Interviewer: What surface of the target does this nanobody cover?

Designer: A mostly helical face of a DnaD domain-containing protein from Bacillales, with a hydrophobic patch, an acidic stretch and a helix rich in charged and polar side chains. Every structure and outcome here is predicted, not measured.

Interviewer: The target's sequence is: MKENNKNRTVQGETPEERFKELHGTTIEEWHEQQFKAKTGMSSEEWYINKVKSSTPIDFIEEHYGIITEDDRKLIKDLQTMGLNDEVIYVLLDYENIFSSIGRVHLLVKEMGEHWLKENINTIEKAIAYVKEQQRKERASNASILKLDTLK

The starting nanobody, numbered sequentially rather than by an antibody scheme, is: QVQLQESGGGLVQPGSSLRLSCAASGFLFALTYMHWVRQAPGKGPEWVSIILGVSGLTNYATSVKGRFSISRDNPSKTLYLQMNSLRPEDSAVYYCARGNPDATDSVESLDAVDYRGQGTQVTVSS

Backbone model:
Amino acid sequence: MKENNKNRTVQGETPEERFKELHGTTIEEWHEQQFKAKTGMSSEEWYINKVKSSTPIDFIEEHYGIITEDDRKLIKDLQTMGLNDEVIYVLLDYENIFSSIGRVHLLVKEMGEHWLKENINTIEKAIAYVKEQQRKERASNASILKLDTLK
Amino acid sequence: QVQLQESGGGLVQPGSSLRLSCAASGFLFALTYMHWVRQAPGKGPEWVSIILGVSGLTNYATSVKGRFSISRDNPSKTLYLQMNSLRPEDSAVYYCARGNPDATDSVESLDAVDYRGQGTQVTVSS
């Protein structure tokens, strides 16, 4: 927290610097304040309610426009494996069932097996898992971020 | 595994418009605030714009305000940057970037963005 020169590289402000200068809070704090003022709940509570009011089929139709027989089989395989529909929704939202070579259902099923093994059986546990993976991914990519701040 | 894939860059004349797209996966896109950042040759990264998650509220760097528009489509997990009235000084590699939900009040630049894509080149010829 001491190294002020990193924050003031000559080329521009960070998004949080800009936001805090304008609003007096961090982006996250301001986002949650605005969200709660508008909806009466946190953004996470909103997401949980959305998941509980939807199905995995709804997710695929909303995100991809069409559901295939292979998509239906994926959902059935995940259900048969032991995951409930709420967790399946979050898994599908977290994973990408498309890639440059088409739908990649095997990777989704492997992640589903991992979630079952790790006892990720509620929406809250699924969200926590995804957030923890984001932290791990950021640590793995530190060299990319350092290249941007420079040499 | 996170992927951010930018597209839509190109070589254009001053005054032109371009629309950048970014396909996102491997995180809960609707809950995640997203940024555009750019980097011109020989310069450090410059923040361009932010869009908050579910709320969709936006903000912009002074240099682009009124000319650029950030938007998102949460169902398709796609982030957009509409760039109008392009100027030679807008030439840069543009990066789609995921906001760091654990960022502190610290202004350390390494904490502001926790992922960015490989970028798409925008060149405004003049």

Round one pairs Phe27→Ala in CDR1 with Val107→His in CDR3. What happens?

Designer: Phe27 grazes target Asp93, Tyr94 and Val130, while Val107 has no lasting contact. The pair is predicted to be strongly deleterious and is dropped. No reliable pose emerges, so contacts cannot explain why.

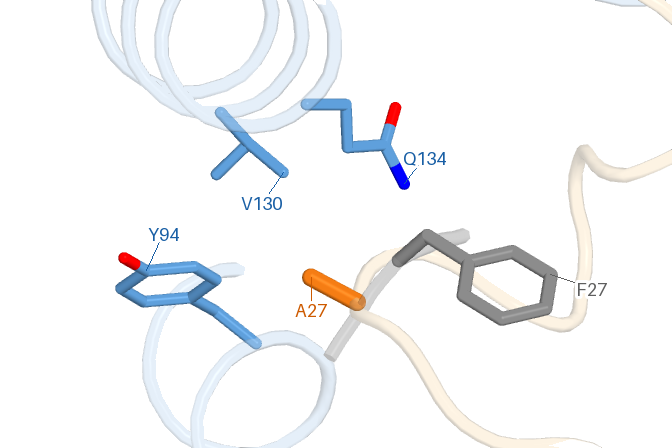
Phe27→Ala, with the old side chain gray, the new one orange, and target Tyr94, Val130 and Gln134 blue. Each close-up shows one of several predicted models, with close polar atoms joined by dashes; the text goes by what most predictions agree on, which may be fewer bonds.

Interviewer: What about Pro101→Leu and Tyr115→Met in CDR3?

Designer: Pro101 rests on target Gln134, and Tyr115 on target Asn141. The prediction is neutral, so the starting design stays. In a shifted pose, leucine adds target Lys131 while methionine loses touch, perhaps an even trade.

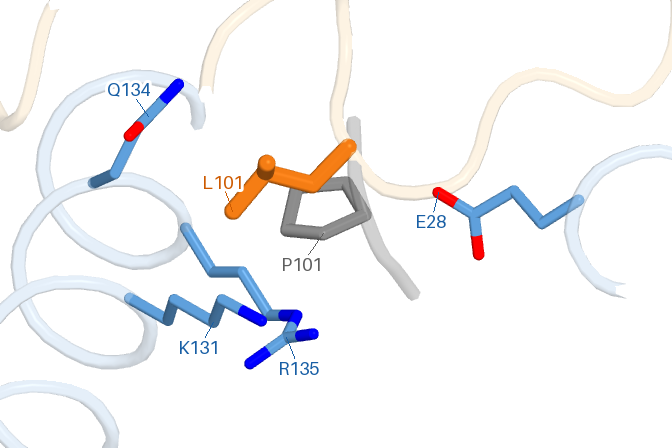
Pro101→Leu with target Lys131, Gln134 and Arg135.

Interviewer: And Leu52→Tyr in CDR2 with Thr104→Val in CDR3?

Designer: Leu52 lies against target Trp30 and His31, and Thr104 brushes target Thr26. Together the swaps are predicted to be beneficial, giving the best design so far. The pose moves: Tyr52 keeps His31, Val104 remains peripheral, and binder Ser106 gains a hydrogen bond to target Glu16. An aromatic ring may suit the histidine, but neither swap can be credited alone.

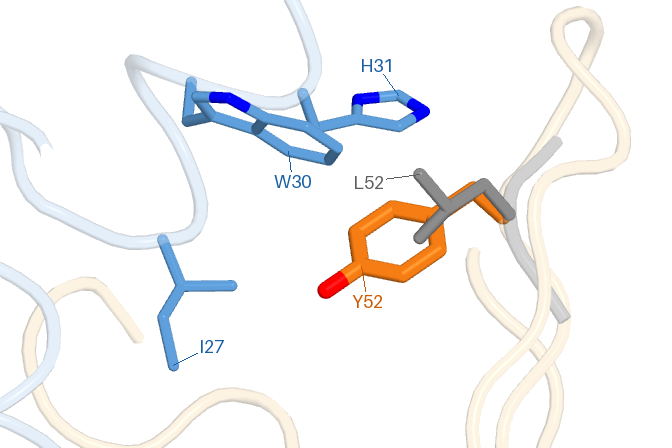
Leu52→Tyr with target Ile27, Trp30 and His31.

Interviewer: How does Leu57→Gly in CDR2 fare?

Designer: Leu57 now also leans on target His31. The swap is predicted to be helpful and is carried forward. Glycine hardly reaches the histidine and no contact is gained, so the reason is unclear, though it might relieve crowding beside binder Tyr52.

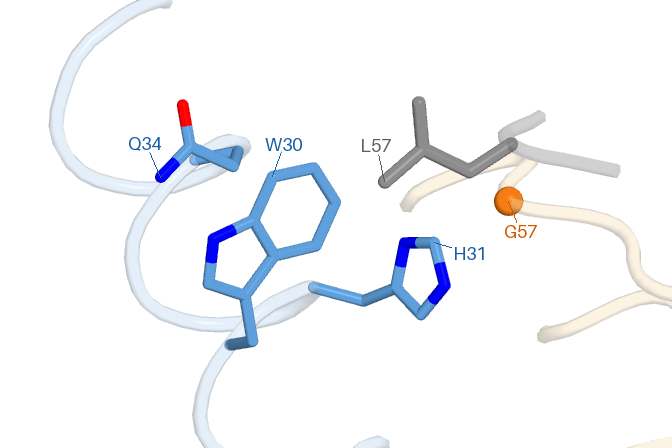
Leu57→Gly with target Trp30, His31 and Gln34.

Interviewer: Round five is Arg98→Tyr, in CDR3.

Designer: Arg98 sits against target Gln134 and forms a salt bridge with target Glu137. Replacing it is predicted to be very harmful, so arginine stays. Tyrosine only skims both partners, and binder Asp102 and Asp114 lose bonds to target Arg138 and Gln134, respectively. The positive charge probably helps anchor this whole polar network.

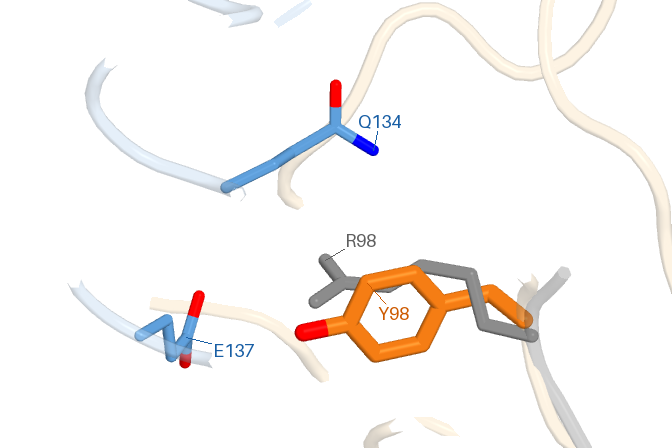
Arg98→Tyr with target Gln134 and Glu137.

Interviewer: What of Pro101→Glu with Val107→Ser?

Designer: Pro101 touches target Gln134, and the backbone of Val107 now hydrogen-bonds to target Glu16. The pair is predicted to be neutral and is not kept. Serine hydrogen-bonds to target Glu28 as binder Tyr33 loses that bond, possibly cancelling out. Glu101 only grazes target Arg138.

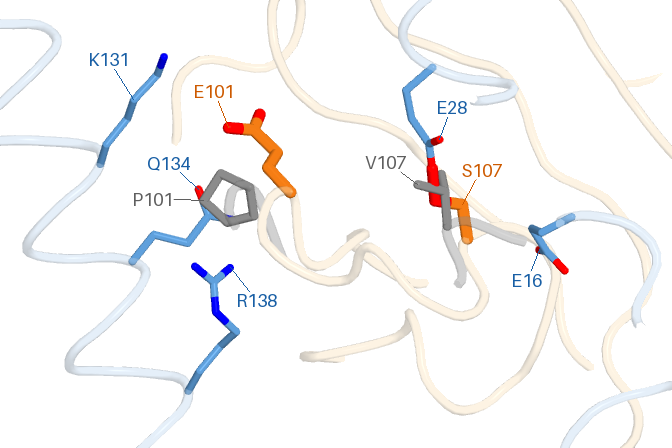
Val107→Ser and Pro101→Glu with target Glu16, Glu28, Gln134 and Arg138.

Interviewer: And Val54→Tyr in CDR2 with Asp114→Glu in CDR3?

Designer: Val54 nestles among target Phe35, Ser43 and Trp46. Asp114 hydrogen-bonds to target Gln134 and pairs with target Arg138. This round is predicted to be deleterious and is discarded. Tyrosine adds target Tyr47 and glutamate keeps the aspartate's partners, so the contacts offer little explanation. Either larger side chain might fit less comfortably.

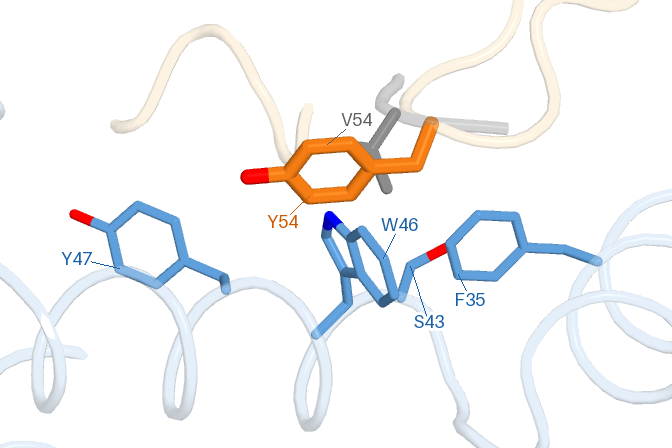
Val54→Tyr with target Phe35, Ser43, Trp46 and Tyr47.

Interviewer: Round eight combines Val107→Ser and Ala112→Gly in CDR3.

Designer: Val107 has its backbone bond to target Glu16, and Ala112 has no stable partner. The combination is predicted to be beneficial and becomes the best design so far. Ser107 hydrogen-bonds to target Glu28 through backbone and side chain, and binder Asp105 settles against target Glu16 and Thr26. A hydroxyl suits a carboxylate, but serine was also in a neutral pair, so Gly112, though off the interface, may contribute by loosening the loop.

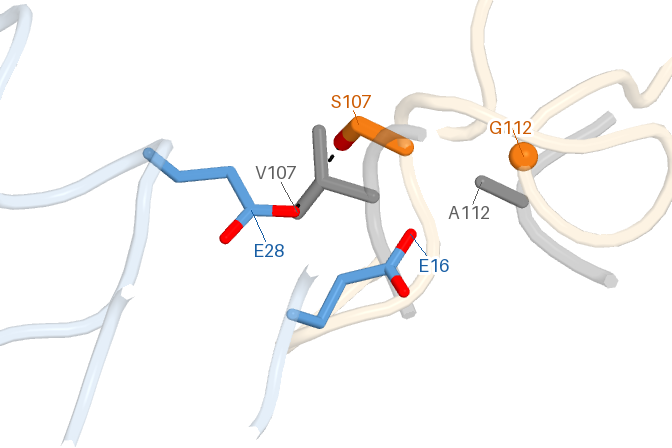
Val107→Ser and Ala112→Gly with target Glu16 and Glu28.

Interviewer: What do Gly99→Gln and Ser106→Glu do in that loop?

Designer: Gly99 makes a backbone hydrogen bond to target Gln134, and Ser106 brushes target Glu16 and Glu28. The prediction is strongly harmful, and both are dropped. Gln99 loses the bond, while Glu106 brings negative charge near Glu28. Either could be responsible.

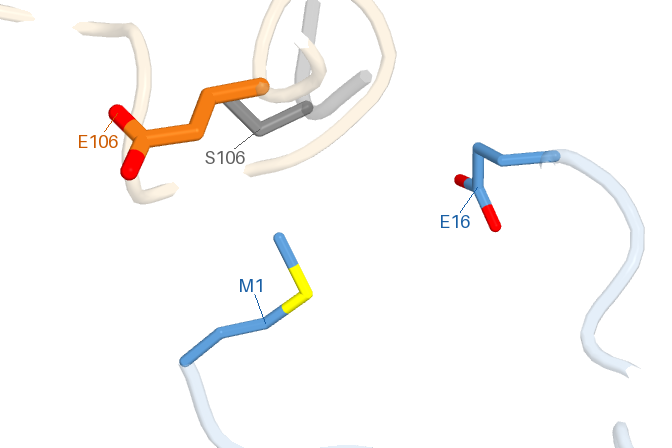
Ser106→Glu with target Met1 and Glu16.

Interviewer: And Asn100→Thr, also in CDR3?

Designer: Asn100 lies against target Arg138 and hydrogen-bonds to it. Threonine is predicted to be harmless, though it is not adopted. It preserves the hydrogen bond, suggesting that another small polar group can serve.

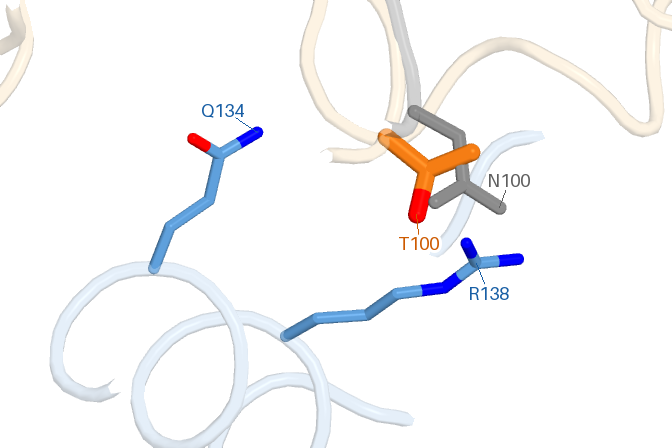
Asn100→Thr with target Gln134 and Arg138.

Interviewer: Next come Leu31→Gln in CDR1 and Tyr52→Met.

Designer: Leu31 covers target Ser43 and Tyr47, and Tyr52 meets target His31. These swaps are predicted to be highly deleterious and are rejected. Gln31 keeps only Tyr47, Met52 adds target Ile27, and binder Leu28 loses target Ile127. A polar amide may sit poorly beside the hydrophobic patch, although methionine could share the blame.

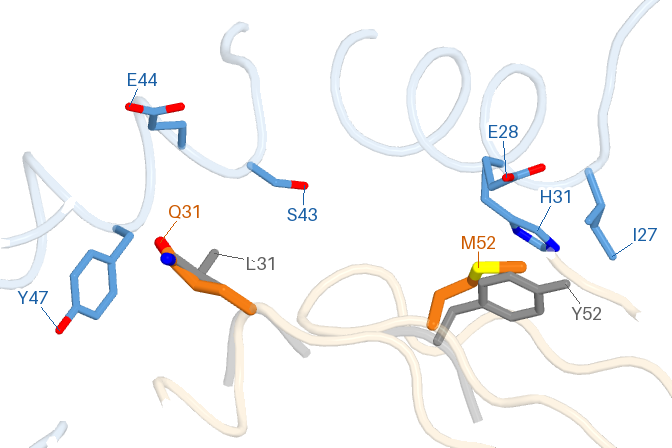
Leu31→Gln and Tyr52→Met with target Ile27, His31, Ser43 and Tyr47.

Interviewer: How about Gly26→Tyr in CDR1 with Arg98→Gly?

Designer: Gly26 bonds backbone to backbone with target Tyr94, and Arg98 holds target Gln134 and Glu137. The pair is predicted to be very harmful and is set aside. The pose shifts, with Tyr26 on target Glu95 and Gly98 out of contact. Losing the salt bridge is a likely cause, given round five, but Tyr26 may add to it.

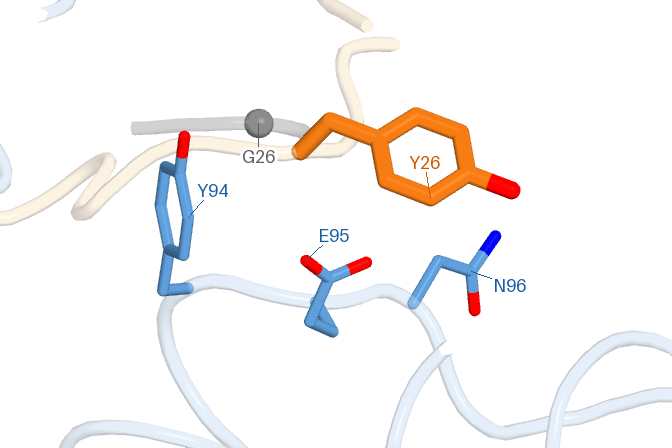
Gly26→Tyr with target Tyr94, Glu95 and Asn96.

Interviewer: What about Asp102→Tyr and Asp114→Trp in CDR3?

Designer: Asp102 forms salt bridges with target Arg135 and Arg138, while Asp114 engages target Gln134 and Arg138. The predicted effect is severely deleterious, so both aspartates stay. There is no dependable pose to inspect, but trading acids for bulky rings plausibly spoils the charge match with the arginines.

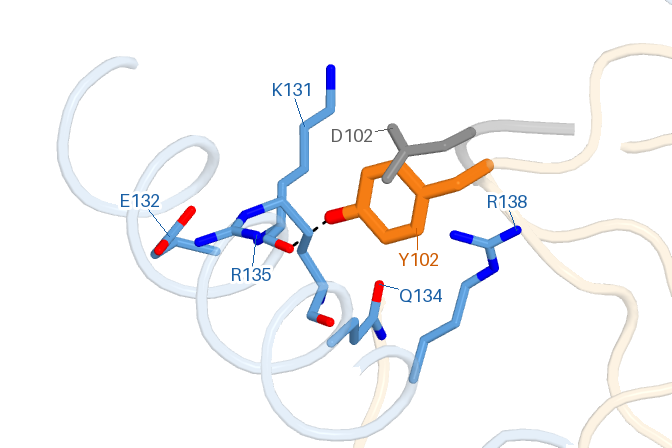
Asp102→Tyr with target Gln134, Arg135 and Arg138.

Interviewer: Round fourteen is Asn100→Tyr.

Designer: Asn100 still hydrogen-bonds to target Arg138. Tyrosine is predicted to be harmful and is not kept. It touches the arginine without that bond, and binder Asp102 loses its salt bridge there. Since threonine is tolerated, the position seems to prefer a compact hydrogen-bonding side chain.

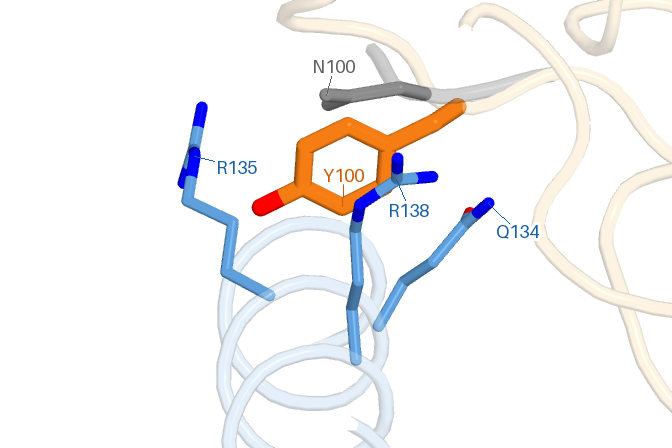
Asn100→Tyr with target Gln134, Arg135 and Arg138.

Interviewer: And Ser106→His?

Designer: Ser106 only skims target Glu16 and Glu28. This swap is predicted to be neutral, leaving the best design so far unchanged. The pose shifts and histidine rests on Glu28, but binder Asp105 leaves target Glu16 and Thr26, so gains may offset losses.

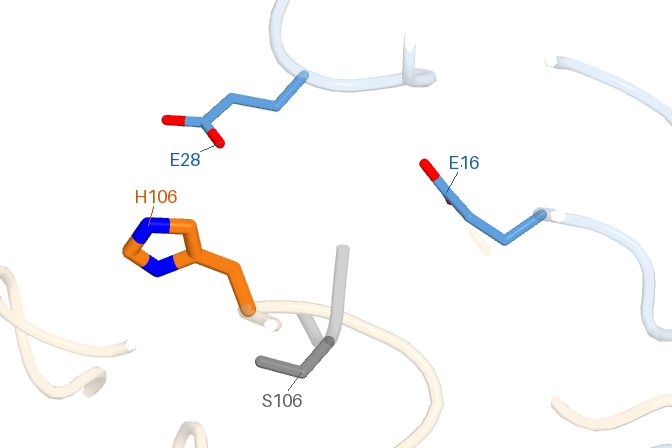
Ser106→His with target Glu16 and Glu28.

Interviewer: What does Asp114→Phe do?

Designer: Asp114 has its hydrogen bond to target Gln134 and salt bridge to target Arg138. Phenylalanine is predicted to be strongly deleterious and is discarded. The ring touches both residues but bonds to neither, and binder Asp102 also loses its bridge to Arg138. Packing apparently cannot replace the carboxylate.

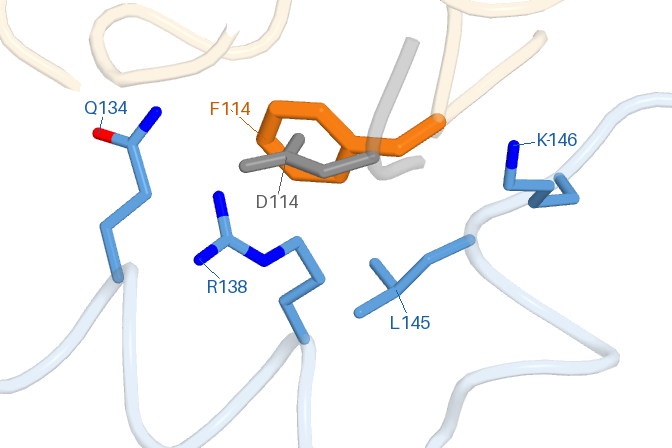
Asp114→Phe with target Gln134, Arg138 and Leu145.

Interviewer: How does Glu108→Tyr in CDR3 turn out?

Designer: Glu108 lies against target Ile27. The swap is predicted to be harmful, so glutamate remains. Tyrosine reaches target Pro15 and Glu16 as well, but binder Asp105 and Ser107 lose backbone hydrogen bonds to target Glu28. The ring may gain its contacts by pulling the loop out of position.

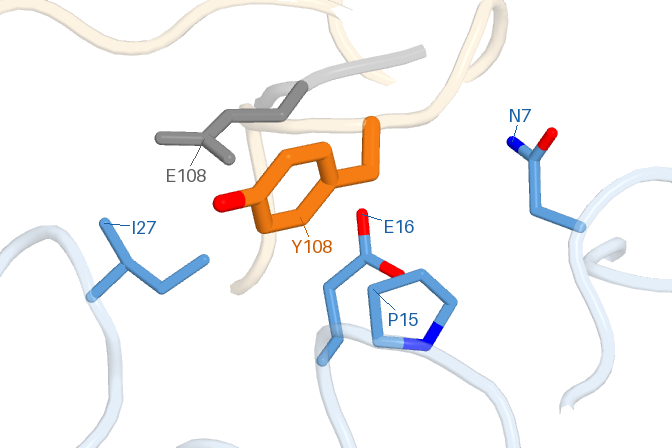
Glu108→Tyr with target Pro15, Glu16 and Ile27.

Interviewer: And Tyr52→Asn with Ala103→His in CDR3?

Designer: Tyr52 rests on target His31, and Ala103 grazes target Glu28. The pair is predicted to be harmless but is not carried forward. Asn52 hydrogen-bonds to target Glu32, while His103 finds no lasting partner. The new bond may compensate for the lost ring.

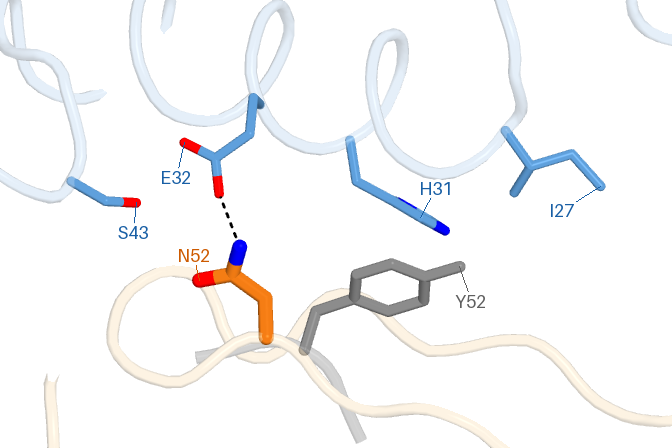
Tyr52→Asn with target Ile27, His31 and Glu32.

Interviewer: Which design is best overall?

Designer: The one from round eight, carrying Leu52→Tyr, Leu57→Gly, Thr104→Val, Val107→Ser and Ala112→Gly. It is predicted to be far better than the start, with a confidently modelled interface. Its sequence is: QVQLQESGGGLVQPGSSLRLSCAASGFLFALTYMHWVRQAPGKGPEWVSIIYGVSGGTNYATSVKGRFSISRDNPSKTLYLQMNSLRPEDSAVYYCARGNPDAVDSSESLDGVDYRGQGTQVTVSS

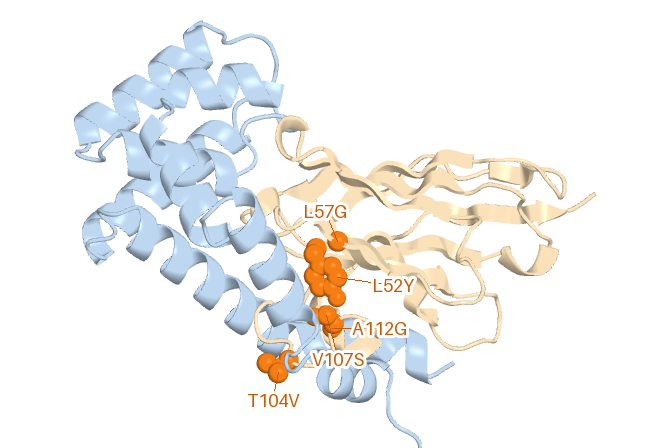
The whole final complex, with the target pale blue, the binder pale orange and the side chains that differ from the start as orange spheres.

Interviewer: So what does this target want from a binder?

Designer: The predictions most clearly favor a CDR3 that complements the target helix bearing Gln134, Arg135, Glu137 and Arg138. On the binder, that means arginine at 98, aspartate at 114 and a small hydrogen-bonding residue at 100. Gly99 and Asp102 probably matter too, though they change only in pairs.

At the hydrophobic patch, the models keep aliphatic binder residues: Leu28, never swapped, against target Tyr47, Val90, Tyr94, Ile127 and Val130, with Leu31 and Val54 nearby. They also favor glycine over leucine at binder position 57 and, together with Gly112, a serine at 107 facing target Glu28. Binder positions 52 and 101 appear more forgiving.

The predictions argue against aromatic rings at binder positions 98, 100, 108 and 114, where they come at the cost of salt bridges or hydrogen bonds, even when the ring touches more of the target.